Antibody Fv variants against a Lactobacillus DUF2922 domain-containing protein

The target was a DUF2922 domain-containing protein from Lactobacillus: MNKVLKLIFNNSKGKTSVITLHNPKSVDADTAKAAMQKIIDANIFDNAEINPYATIVGAKYYETQSTPIFDAE

The starting Fv, with heavy (HC) and light (LC) chains each numbered sequentially, was: VH: QVQLQQSGPGLVKPSQTLSLTCGISGDSISNTGSSWNWLRQSPSRGLEWLGRTFYKSKWLNDYAVSMKSRITINPDTSRNQFSLQLNSVTPEDTAVYYCARRGGIGGGRGRTAFNVWGRGTLVTVSS VL: QSVLTQPPSASGTPGQRVTISCSGSSSFIEYGGANWYQQVPGKPPKLLIYYANKRPSGVSDRFSGSKSGTSASLAISGLQSEDEADYYCEAFEILNGEFVFGGGTKLTVL

The predicted pose of the binder on its target:
């Protein structure tokens, strides 16, 4: 089972910018929003022309699963 | 050149409050390109970031999750310094405490690091 | 405990190249890299590398950095006796929203 947490922002040009965490621990909405606000405030982005983490859009888990039909020997 | 001067007592009794001060020369505490940080270092826990104060439209604080119930960091703009208060200390709080500036390197936005450090203050928590 | 993993020690002989790794699955390393610090005993840490691979003014070009995924690496080429020190990586931990350090690597020059 492959589960990721996506933290979804708009950049300063209004386009989506996503941080993906692999195998995340469970978080509630208040914790995720607080972390995202700290990313916005942290001044850790690397592009003076575009602020990649300008506003919060949301956070969601994304989960994929494959079920084998058969495996070759 | 930016320099940080630490001051405060080196011995604190358990359950008391640890208080340290960091003076800034060569930069302004209100510089929006900088944040003003406290860290500590011990053999058992290594380097730990404790928290910061910084100005972004208003004065803001960020604290490490493990510390936020006991820690306060305050700017003092008139003296160009910032303080650390850590309440209810135990011997586990014994460490070398550092203040540090985190700011842009080479003038680029978003490329920040702890580029200026105080000399460190050993604080021992003991009866 | 640190959320960034470094080997506790590394060693080399003068003139050799040594690398020190740093990894953390919940860190910002993938998006902005790691910062690296050198610490000589009794002194505060000194910045060596920022933003994965940039050197501040005054740092020798024998020091270089890189990142791949959630891992970062510091390389020291042309190893010299004065490189014997502790080396720390630092990155932003995404979920707690805080700066975190690796446990440090003690480099011995043989």
């Amino acid at each position: 089972m492959n589960k990721v947490l996506k933290l979804i922002f708009n950049n300063s040009k209004g386009k989506t910018s996503v941080i993906t965490l692999h195998n995340p621990k469970s978080v509630d909405a208040d914790t995720a929003k607080a972390a995202m606000q700290k990313i916005i405030d942290a001044n850790i982005f690397d592009n003076a022309e575009i602020n990649p983490y300008a506003t919060i859009v949301g956070a969601k888990y994304y989960e994929t699963q494959s079920t084998p039909i058969f495996d070759a020997e | 050149q930016v320099q940080l001067q630490q001051s405060g007592p080196g011995l604190v009794k358990p359950s008391q409050t640890l208080s340290l001060t960091c003076g800034i020369s060569g930069d302004s505490i209100s510089n929006t390109g900088s944040s003003w940080n406290w860290l500590r270092q011990s053999p058992s826990r290594g380097l730990e970031w404790l928290g910061r104060t910084f100005y972004k439209s208003k004065w803001l604080n960020d604290y490490a999750v493990s510390m936020k119930s006991r820690i306060t960091i305050n700017p003092d703009t008139s003296r160009n310094q910032f303080s650390l208060q850590l309440n209810s200390v135990t011997p586990e709080d014994t460490a070398v405490y550092y203040c540090a500036r985190r700011g842009g390197i080479g003038g680029g936005r978003g490329r920040t690091a702890f580029n200026v450090w105080g000399r460190g203050t050993l604080v021992t928590v003991s009866s | 405990q640190s959320v960034l993993t470094q080997p506790p020690s590394a060693s080399g002989t003068p003139g050799q190249r040594v690398t020190i790794s740093c990894s953390g699955s919940s860190s910002f390393i993938e998006y902005g890299g790691a910062n690296w610090y050198q610490q000589v005993p009794g002194k505060p840490p000194k910045l060596l590398i920022y933003y994965a691979n940039k050197r501040p003014s005054g740092v020798s070009d024998r020091f270089s950095g890189s990142k791949s995924g959630t891992s970062a690496s510091l390389a020291i080429s042309g190893l010299q006796s004065e490189d014997e020190a502790d080396y720390y990586c630092e990155a932003f931990e995404i979920l707690n929203g805080e700066f975190v350090f690796g446990g440090g690597t003690k480099l011995t020059v043989l």

All structures and outcomes were computed, and none was measured experimentally.

1. The first mutant had threonine in place of LC Phe28, which lay against target Ile19 and Tyr53, and tyrosine in place of LC Gly97, which grazed target Lys38. It was inferior by the score to the starting design, which remained the incumbent. No reliable pose emerged, so lost hydrophobic contact could not be distinguished from crowding near Lys38.

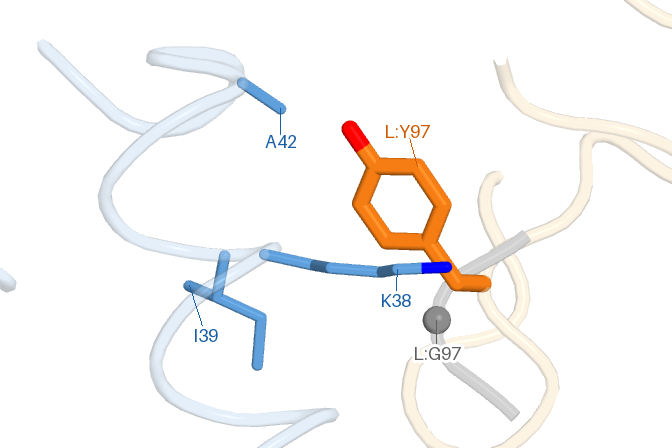
Tyrosine (new, orange) in place of LC Gly97 (old, gray), with target Lys38, Ile39 and Ala42 (blue). Throughout, dashed lines are the polar contacts of just the one model drawn; the text follows the consensus of the predictions, so the two can differ.

2. Isoleucine was put in place of LC Phe28, the neighbor of target Ile19 and Tyr53, and tryptophan in place of LC Tyr51, which touched target Asp46. Predicted binding was essentially unchanged, and neither change was kept. Ile28 made no stable contact, but Trp51 reached target Ile44 and Phe45, HC Arg109 formed a salt bridge with target Asp46, and HC Arg111 made a main-chain hydrogen bond with target Ile44. Gains and losses may have cancelled.

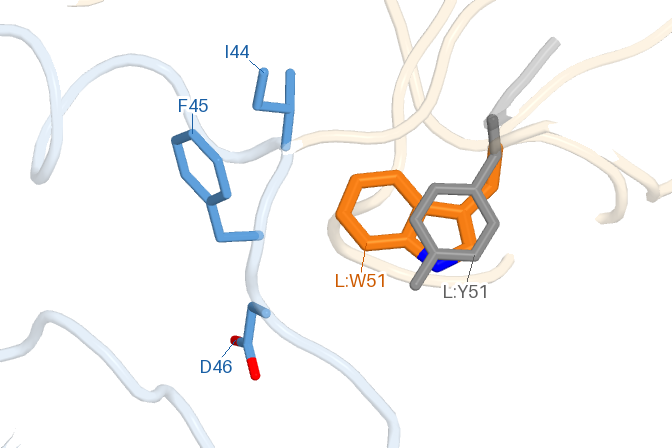
Tryptophan in place of LC Tyr51, with target Ile44, Phe45 and Asp46.

3. Tyrosine in place of HC Arg102 was combined with serine in place of LC Gly97; the old residues only brushed target Ile44 and Lys38, respectively. The mutant was predicted to bind more weakly. Each new side chain packed against the same partner, but LC Asn96 lost its backbone hydrogen bond to target Lys38, and LC Phe92 exchanged target Ile39 for Phe45. These disturbances perhaps outweighed the added contacts.

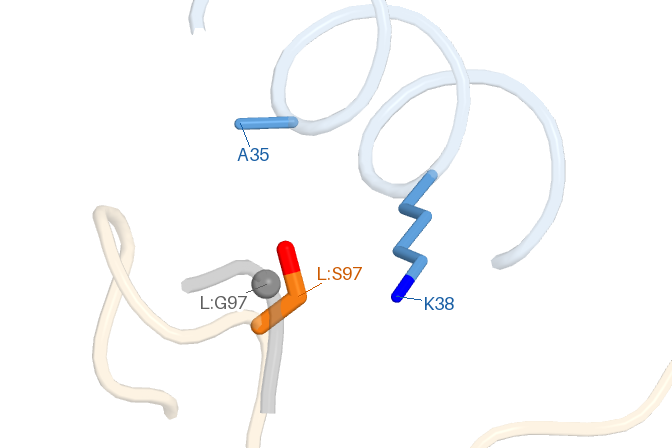
Serine in place of LC Gly97, with target Ala35 and Lys38.

4. This mutant carried leucine in place of LC Phe28, beside target Ile19 and Tyr53, and serine in place of LC Phe92, whose ring met target Lys38, Ile39, Ala42 and Ile44. By the score it was far inferior. It could not be placed reliably on the target. A small polar serine probably could not cover that largely nonpolar patch, although its effect was not isolated.

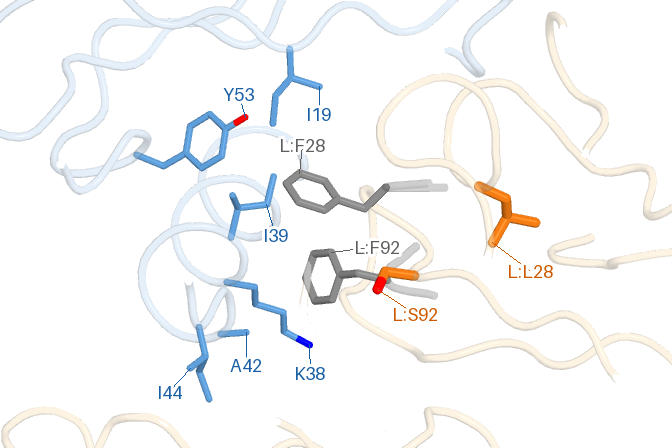
Serine and leucine in place of LC Phe92 and Phe28, with target Ile19, Ile39, Ala42, Ile44 and Tyr53.

5. Isoleucine stood in place of LC Tyr31, which touched target Ile19 and hydrogen-bonded to the backbone of target Thr20, and serine in place of LC Gly97, near target Lys38. Weaker binding was predicted. Isoleucine has no hydroxyl to offer a backbone, but without a dependable model of the complex the cause remained open.

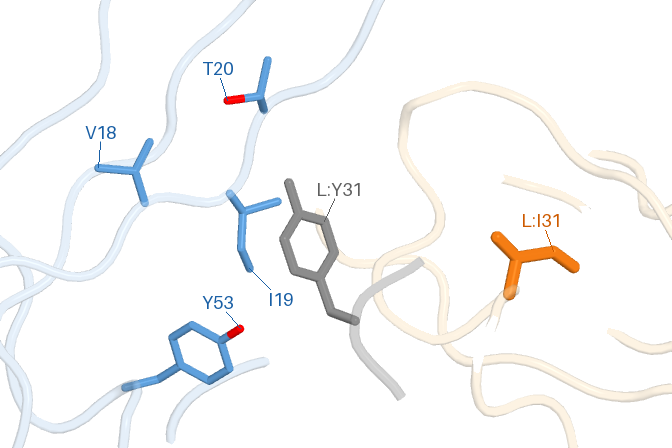
Isoleucine in place of LC Tyr31, overlaid on the incumbent's pose, with target Ile19 and Thr20.

6. Serine in place of LC Tyr31, the partner of target Ile19 and Thr20, accompanied tyrosine in place of LC Leu95, which rested on target Leu21 and Val27. The mutant was superior by the score and became the incumbent. Ser31 had no lasting contact, whereas Tyr95 kept the leucine's partners, packed against target Lys25 and hydrogen-bonded to its backbone. HC Arg52, HC Arg111 and LC Ser26 also gained contacts with target Asp41, Ile44 and His22, respectively. Tyrosine plausibly suited a hydrophobic patch bordered by exposed backbone, though either change could have contributed.

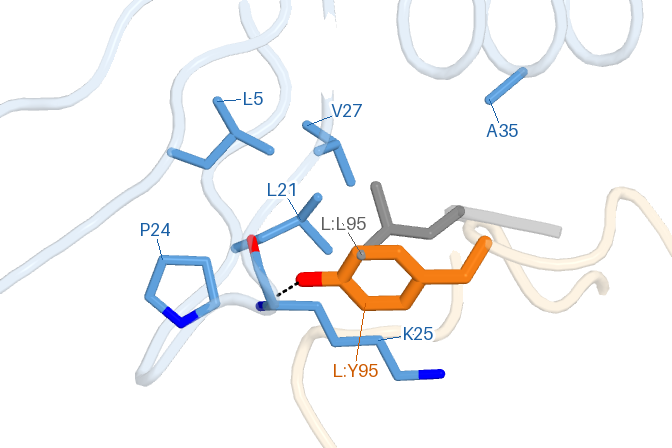
Tyrosine in place of LC Leu95, with target Leu21, Lys25 and Val27.

7. Tyrosine was introduced in place of HC Gly106, which skirted target Asp46, and arginine in place of LC Gly97, at the edge of target Lys38. The mutant was predicted to bind much more weakly than the new incumbent, and its pose was uncertain. Crowding, strain in the loops or repulsion between arginine and lysine were all possible causes.

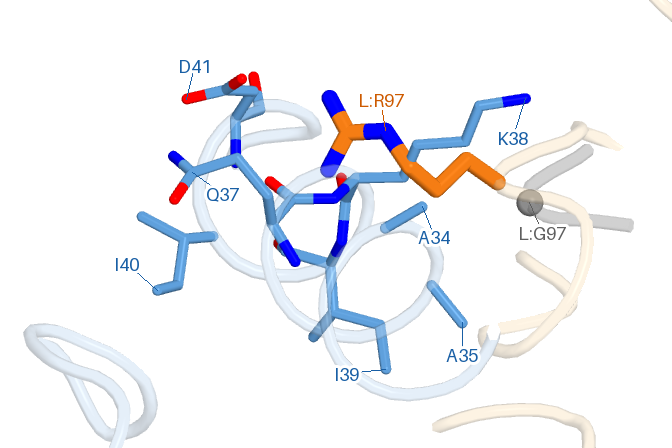
Arginine in place of LC Gly97, overlaid on the incumbent's pose, with target Ala35, Lys38 and Asp41.

8. The changes were tyrosine in place of LC Ser26, which touched target His22 and hydrogen-bonded to its backbone, and glutamate in place of LC Asn96, whose backbone bonded to target Lys38. The result was inferior by the score. Glu96 preserved its bond, while Tyr26 moved to target Pro24, Lys25 and the Asn23 backbone. HC Arg52, LC Ile29 and LC Glu30 lost contacts with target Asp41, Ile39 and Phe45, respectively, suggesting that the cost lay away from the changed sites.

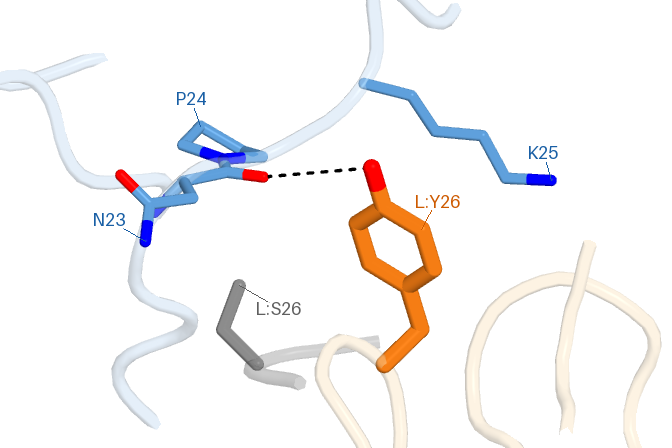
Tyrosine in place of LC Ser26, with the incumbent overlaid on the mutant's pose beside target Asn23, Pro24 and Lys25.

9. Phenylalanine went in place of both HC Arg111, which lay on target Ile44, and LC Tyr95, which engaged target Leu21, Lys25 and Val27. Predicted binding was far weaker. Phe111 met target Phe45, and Phe95 retained the packing and added target Ala35 but lacked the hydrogen bond to Lys25. Target Asp41 also lost its bond with HC Arg52 and its salt bridge with HC Lys56. Nonpolar contact apparently did not compensate for these polar interactions.

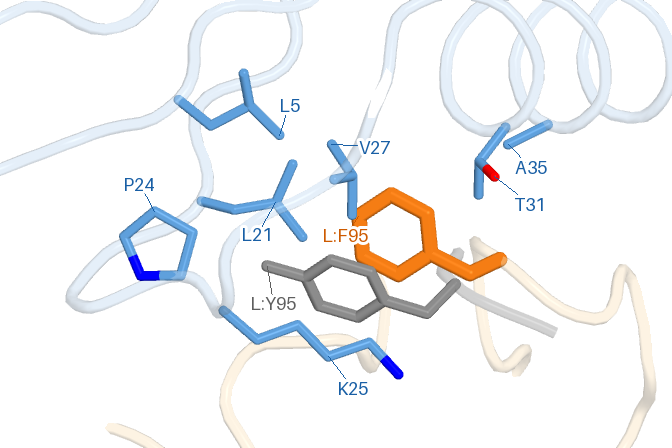
Phenylalanine in place of LC Tyr95, with target Leu21, Lys25, Val27 and Ala35.

10. Valine in place of LC Phe92, then covering target Ile39, Ala42 and Ile44, was paired with proline in place of LC Phe99, which grazed target Ala42. This mutant proved far inferior by the score. Val92 reached only Ile44, Pro99 had no consistent partner, and the pose shifted, with contacts lost at HC Arg52 and Thr112. Reduced hydrophobic cover, distortion of the loop by proline, or both may have been responsible.

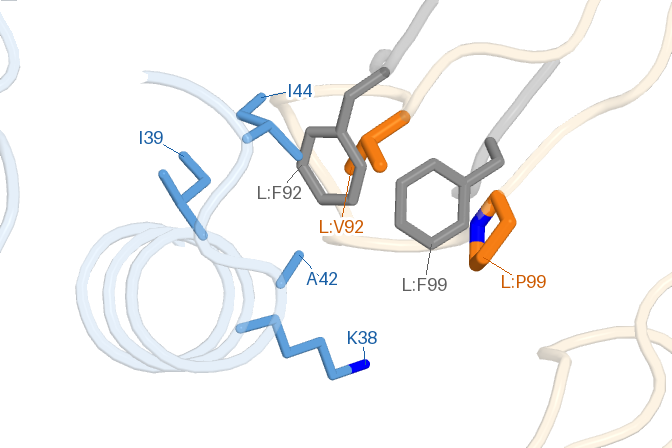
Valine and proline in place of LC Phe92 and Phe99, with target Ile39, Ala42 and Ile44.

11. The next mutant had valine in place of LC Ile29, which contacted target Ile19, Ile39 and Phe45, and isoleucine in place of LC Tyr95, on target Leu21, Lys25 and Val27. It was predicted to bind far more weakly. Val29 lay against target Ile44 and Phe45, while Ile95 only skimmed target Leu21 and Ala35 and made no hydrogen bond. Both replacements were probably too short to span the original partners.

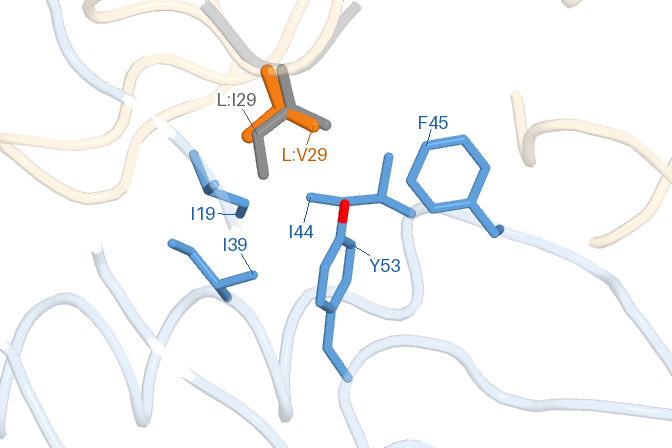
Valine in place of LC Ile29, with target Ile19, Ile39, Ile44 and Phe45.

12. Alanine was put in place of HC Arg52, which touched target Ala42 and bonded to the Asp41 backbone, and isoleucine in place of LC Tyr51, then against target Phe45. Tighter binding was predicted, and both changes passed into the incumbent. Neither new residue held a stable contact. HC Arg111 left target Ile44 to hydrogen-bond with the backbone of target Asp41 and Asn43, and HC Arg109 reached target Ala48, although HC Lys56 and Thr112 lost hydrogen bonds. The smaller side chains may have let the third HC hypervariable loop settle more favorably.

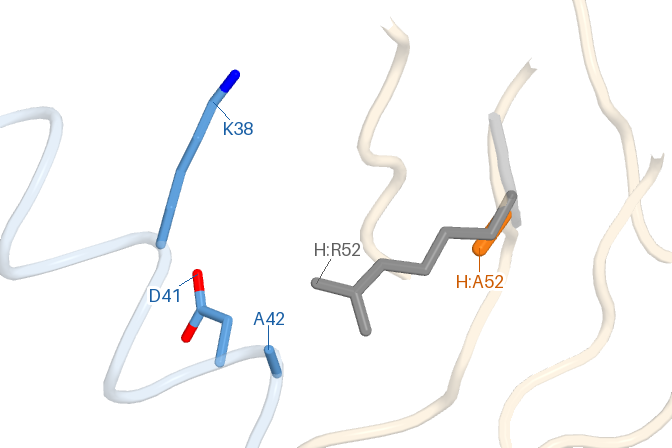
Alanine in place of HC Arg52, with target Lys38, Asp41 and Ala42.

13. Serine stood in place of both HC Gly108, which brushed target Asp46 and Asn47, and LC Gly97, which brushed target Lys38. Superior by the score, this mutant became the incumbent. Ser108 remained peripheral, while Ser97 packed against Lys38 and LC Asn96 lost its bond there. LC Ser26 gained target Leu21, and LC Ile29 gained target Ile19 and Tyr53. Closer LC packing was a possible reason, but Ser97 had also appeared in the inferior mutants 3 and 5 and could not be credited alone.

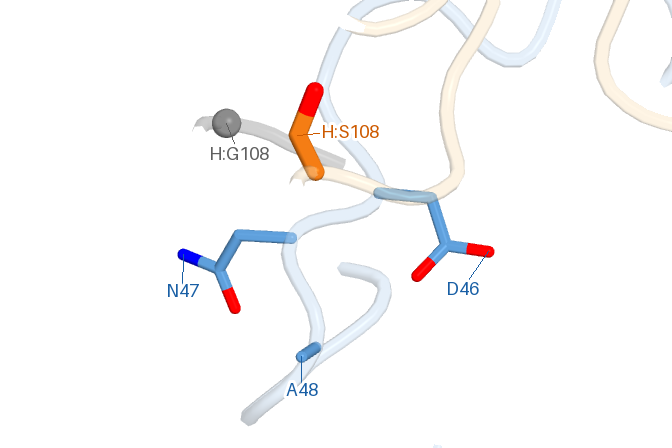
Serine in place of HC Gly108, with target Asp46, Asn47 and Ala48.

14. Serine in place of HC Gly110, which shared a main-chain hydrogen bond with target Asp46, came with threonine in place of HC Arg111, bonded to the backbone of target Asp41 and Asn43. Much weaker binding was predicted. Ser110 still bonded to Asp46, but Thr111 disengaged. Despite some new contacts, HC Lys56 and Asp62 lost their salt bridges to target Asp41 and Lys38, and HC Arg109 its main-chain bond to Asp46. The original pair seemed to support a wider polar network.

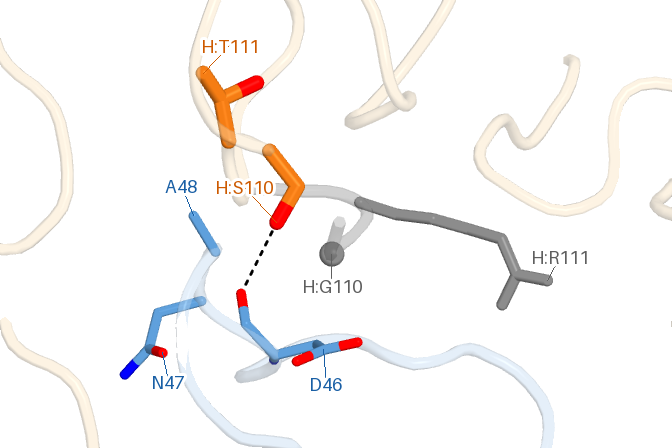
Serine and threonine in place of HC Gly110 and Arg111, with the incumbent overlaid on the mutant's pose beside target Asp46, Asn47 and Ala48.

15. Tyrosine went in place of HC Arg111, the partner of target Asp41 and Asn43, and valine in place of LC Ile29, which touched target Ile19, Ile39, Phe45 and Tyr53. The mutant was far inferior by the score. Tyr111 packed against Asp41 and made a main-chain bond to it, while Val29 kept only Ile19 and Phe45. The pose shifted, parting HC Phe54 from target Asp41 and HC Arg109 from target Asp46. New hydrogen bonds elsewhere apparently did not offset these losses.

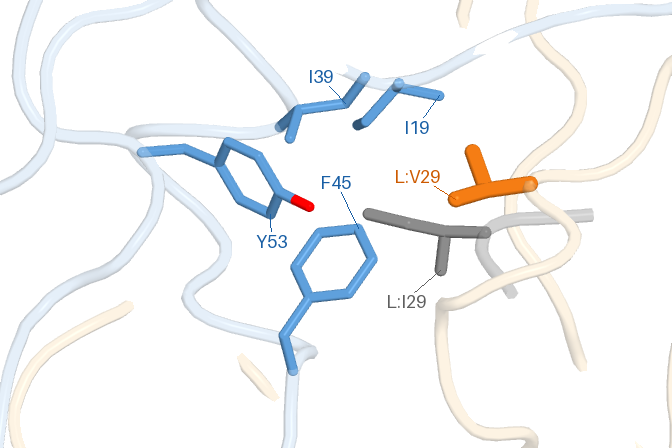
Valine in place of LC Ile29, with target Ile19, Ile39, Phe45 and Tyr53.

Mutant 13 was the best design overall, far superior to the start by the score and with a confidently predicted interface. It had accumulated HC Ala52 and Ser108 and LC Ser31, Ile51, Tyr95 and Ser97.

Its sequence was: VH: QVQLQQSGPGLVKPSQTLSLTCGISGDSISNTGSSWNWLRQSPSRGLEWLGATFYKSKWLNDYAVSMKSRITINPDTSRNQFSLQLNSVTPEDTAVYYCARRGGIGGSRGRTAFNVWGRGTLVTVSS VL: QSVLTQPPSASGTPGQRVTISCSGSSSFIESGGANWYQQVPGKPPKLLIYIANKRPSGVSDRFSGSKSGTSASLAISGLQSEDEADYYCEAFEIYNSEFVFGGGTKLTVL

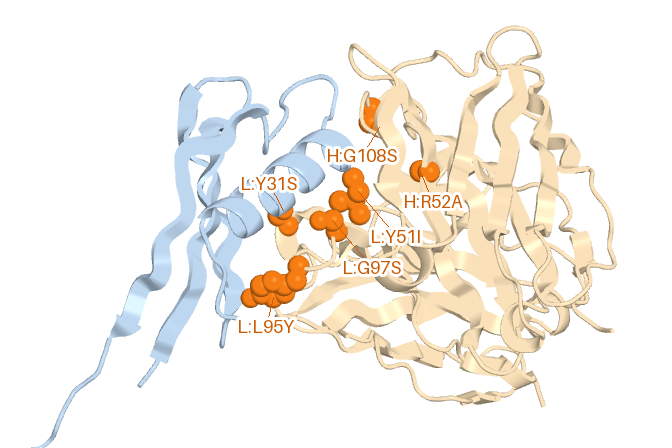
The final complex, with the target pale blue, the binder pale orange and side chains differing from the start as orange spheres.

The predictions favored hydrophobic cover from the LC: phenylalanine at 92 over target Ile39, Ala42 and Ile44; isoleucine at 29 against target Ile19, Ile39, Phe45 and Tyr53; and tyrosine at 95, combining packing on target Leu21 and Val27 with a hydrogen bond to the Lys25 backbone. LC Ile94, never varied, also touched target Leu21 and Ile39.

From the HC they favored polar recognition. Arg109, Gly110, Arg111 and Thr112 hydrogen-bonded along the target backbone between Asp41 and Asp46, while HC Lys56, Asp62 and Arg109 complemented the charges of target Asp41, Lys38 and Asp46. Smaller residues were accommodated at HC 52 and LC 31 and 51.

The predictions disfavored mutants that shrank LC Phe92 or Ile29, replaced LC Tyr95 or HC Arg111, or put a bulky residue at LC 97. Because every mutant carried a pair of changes, these preferences remained inferences, best supported where the pattern recurred.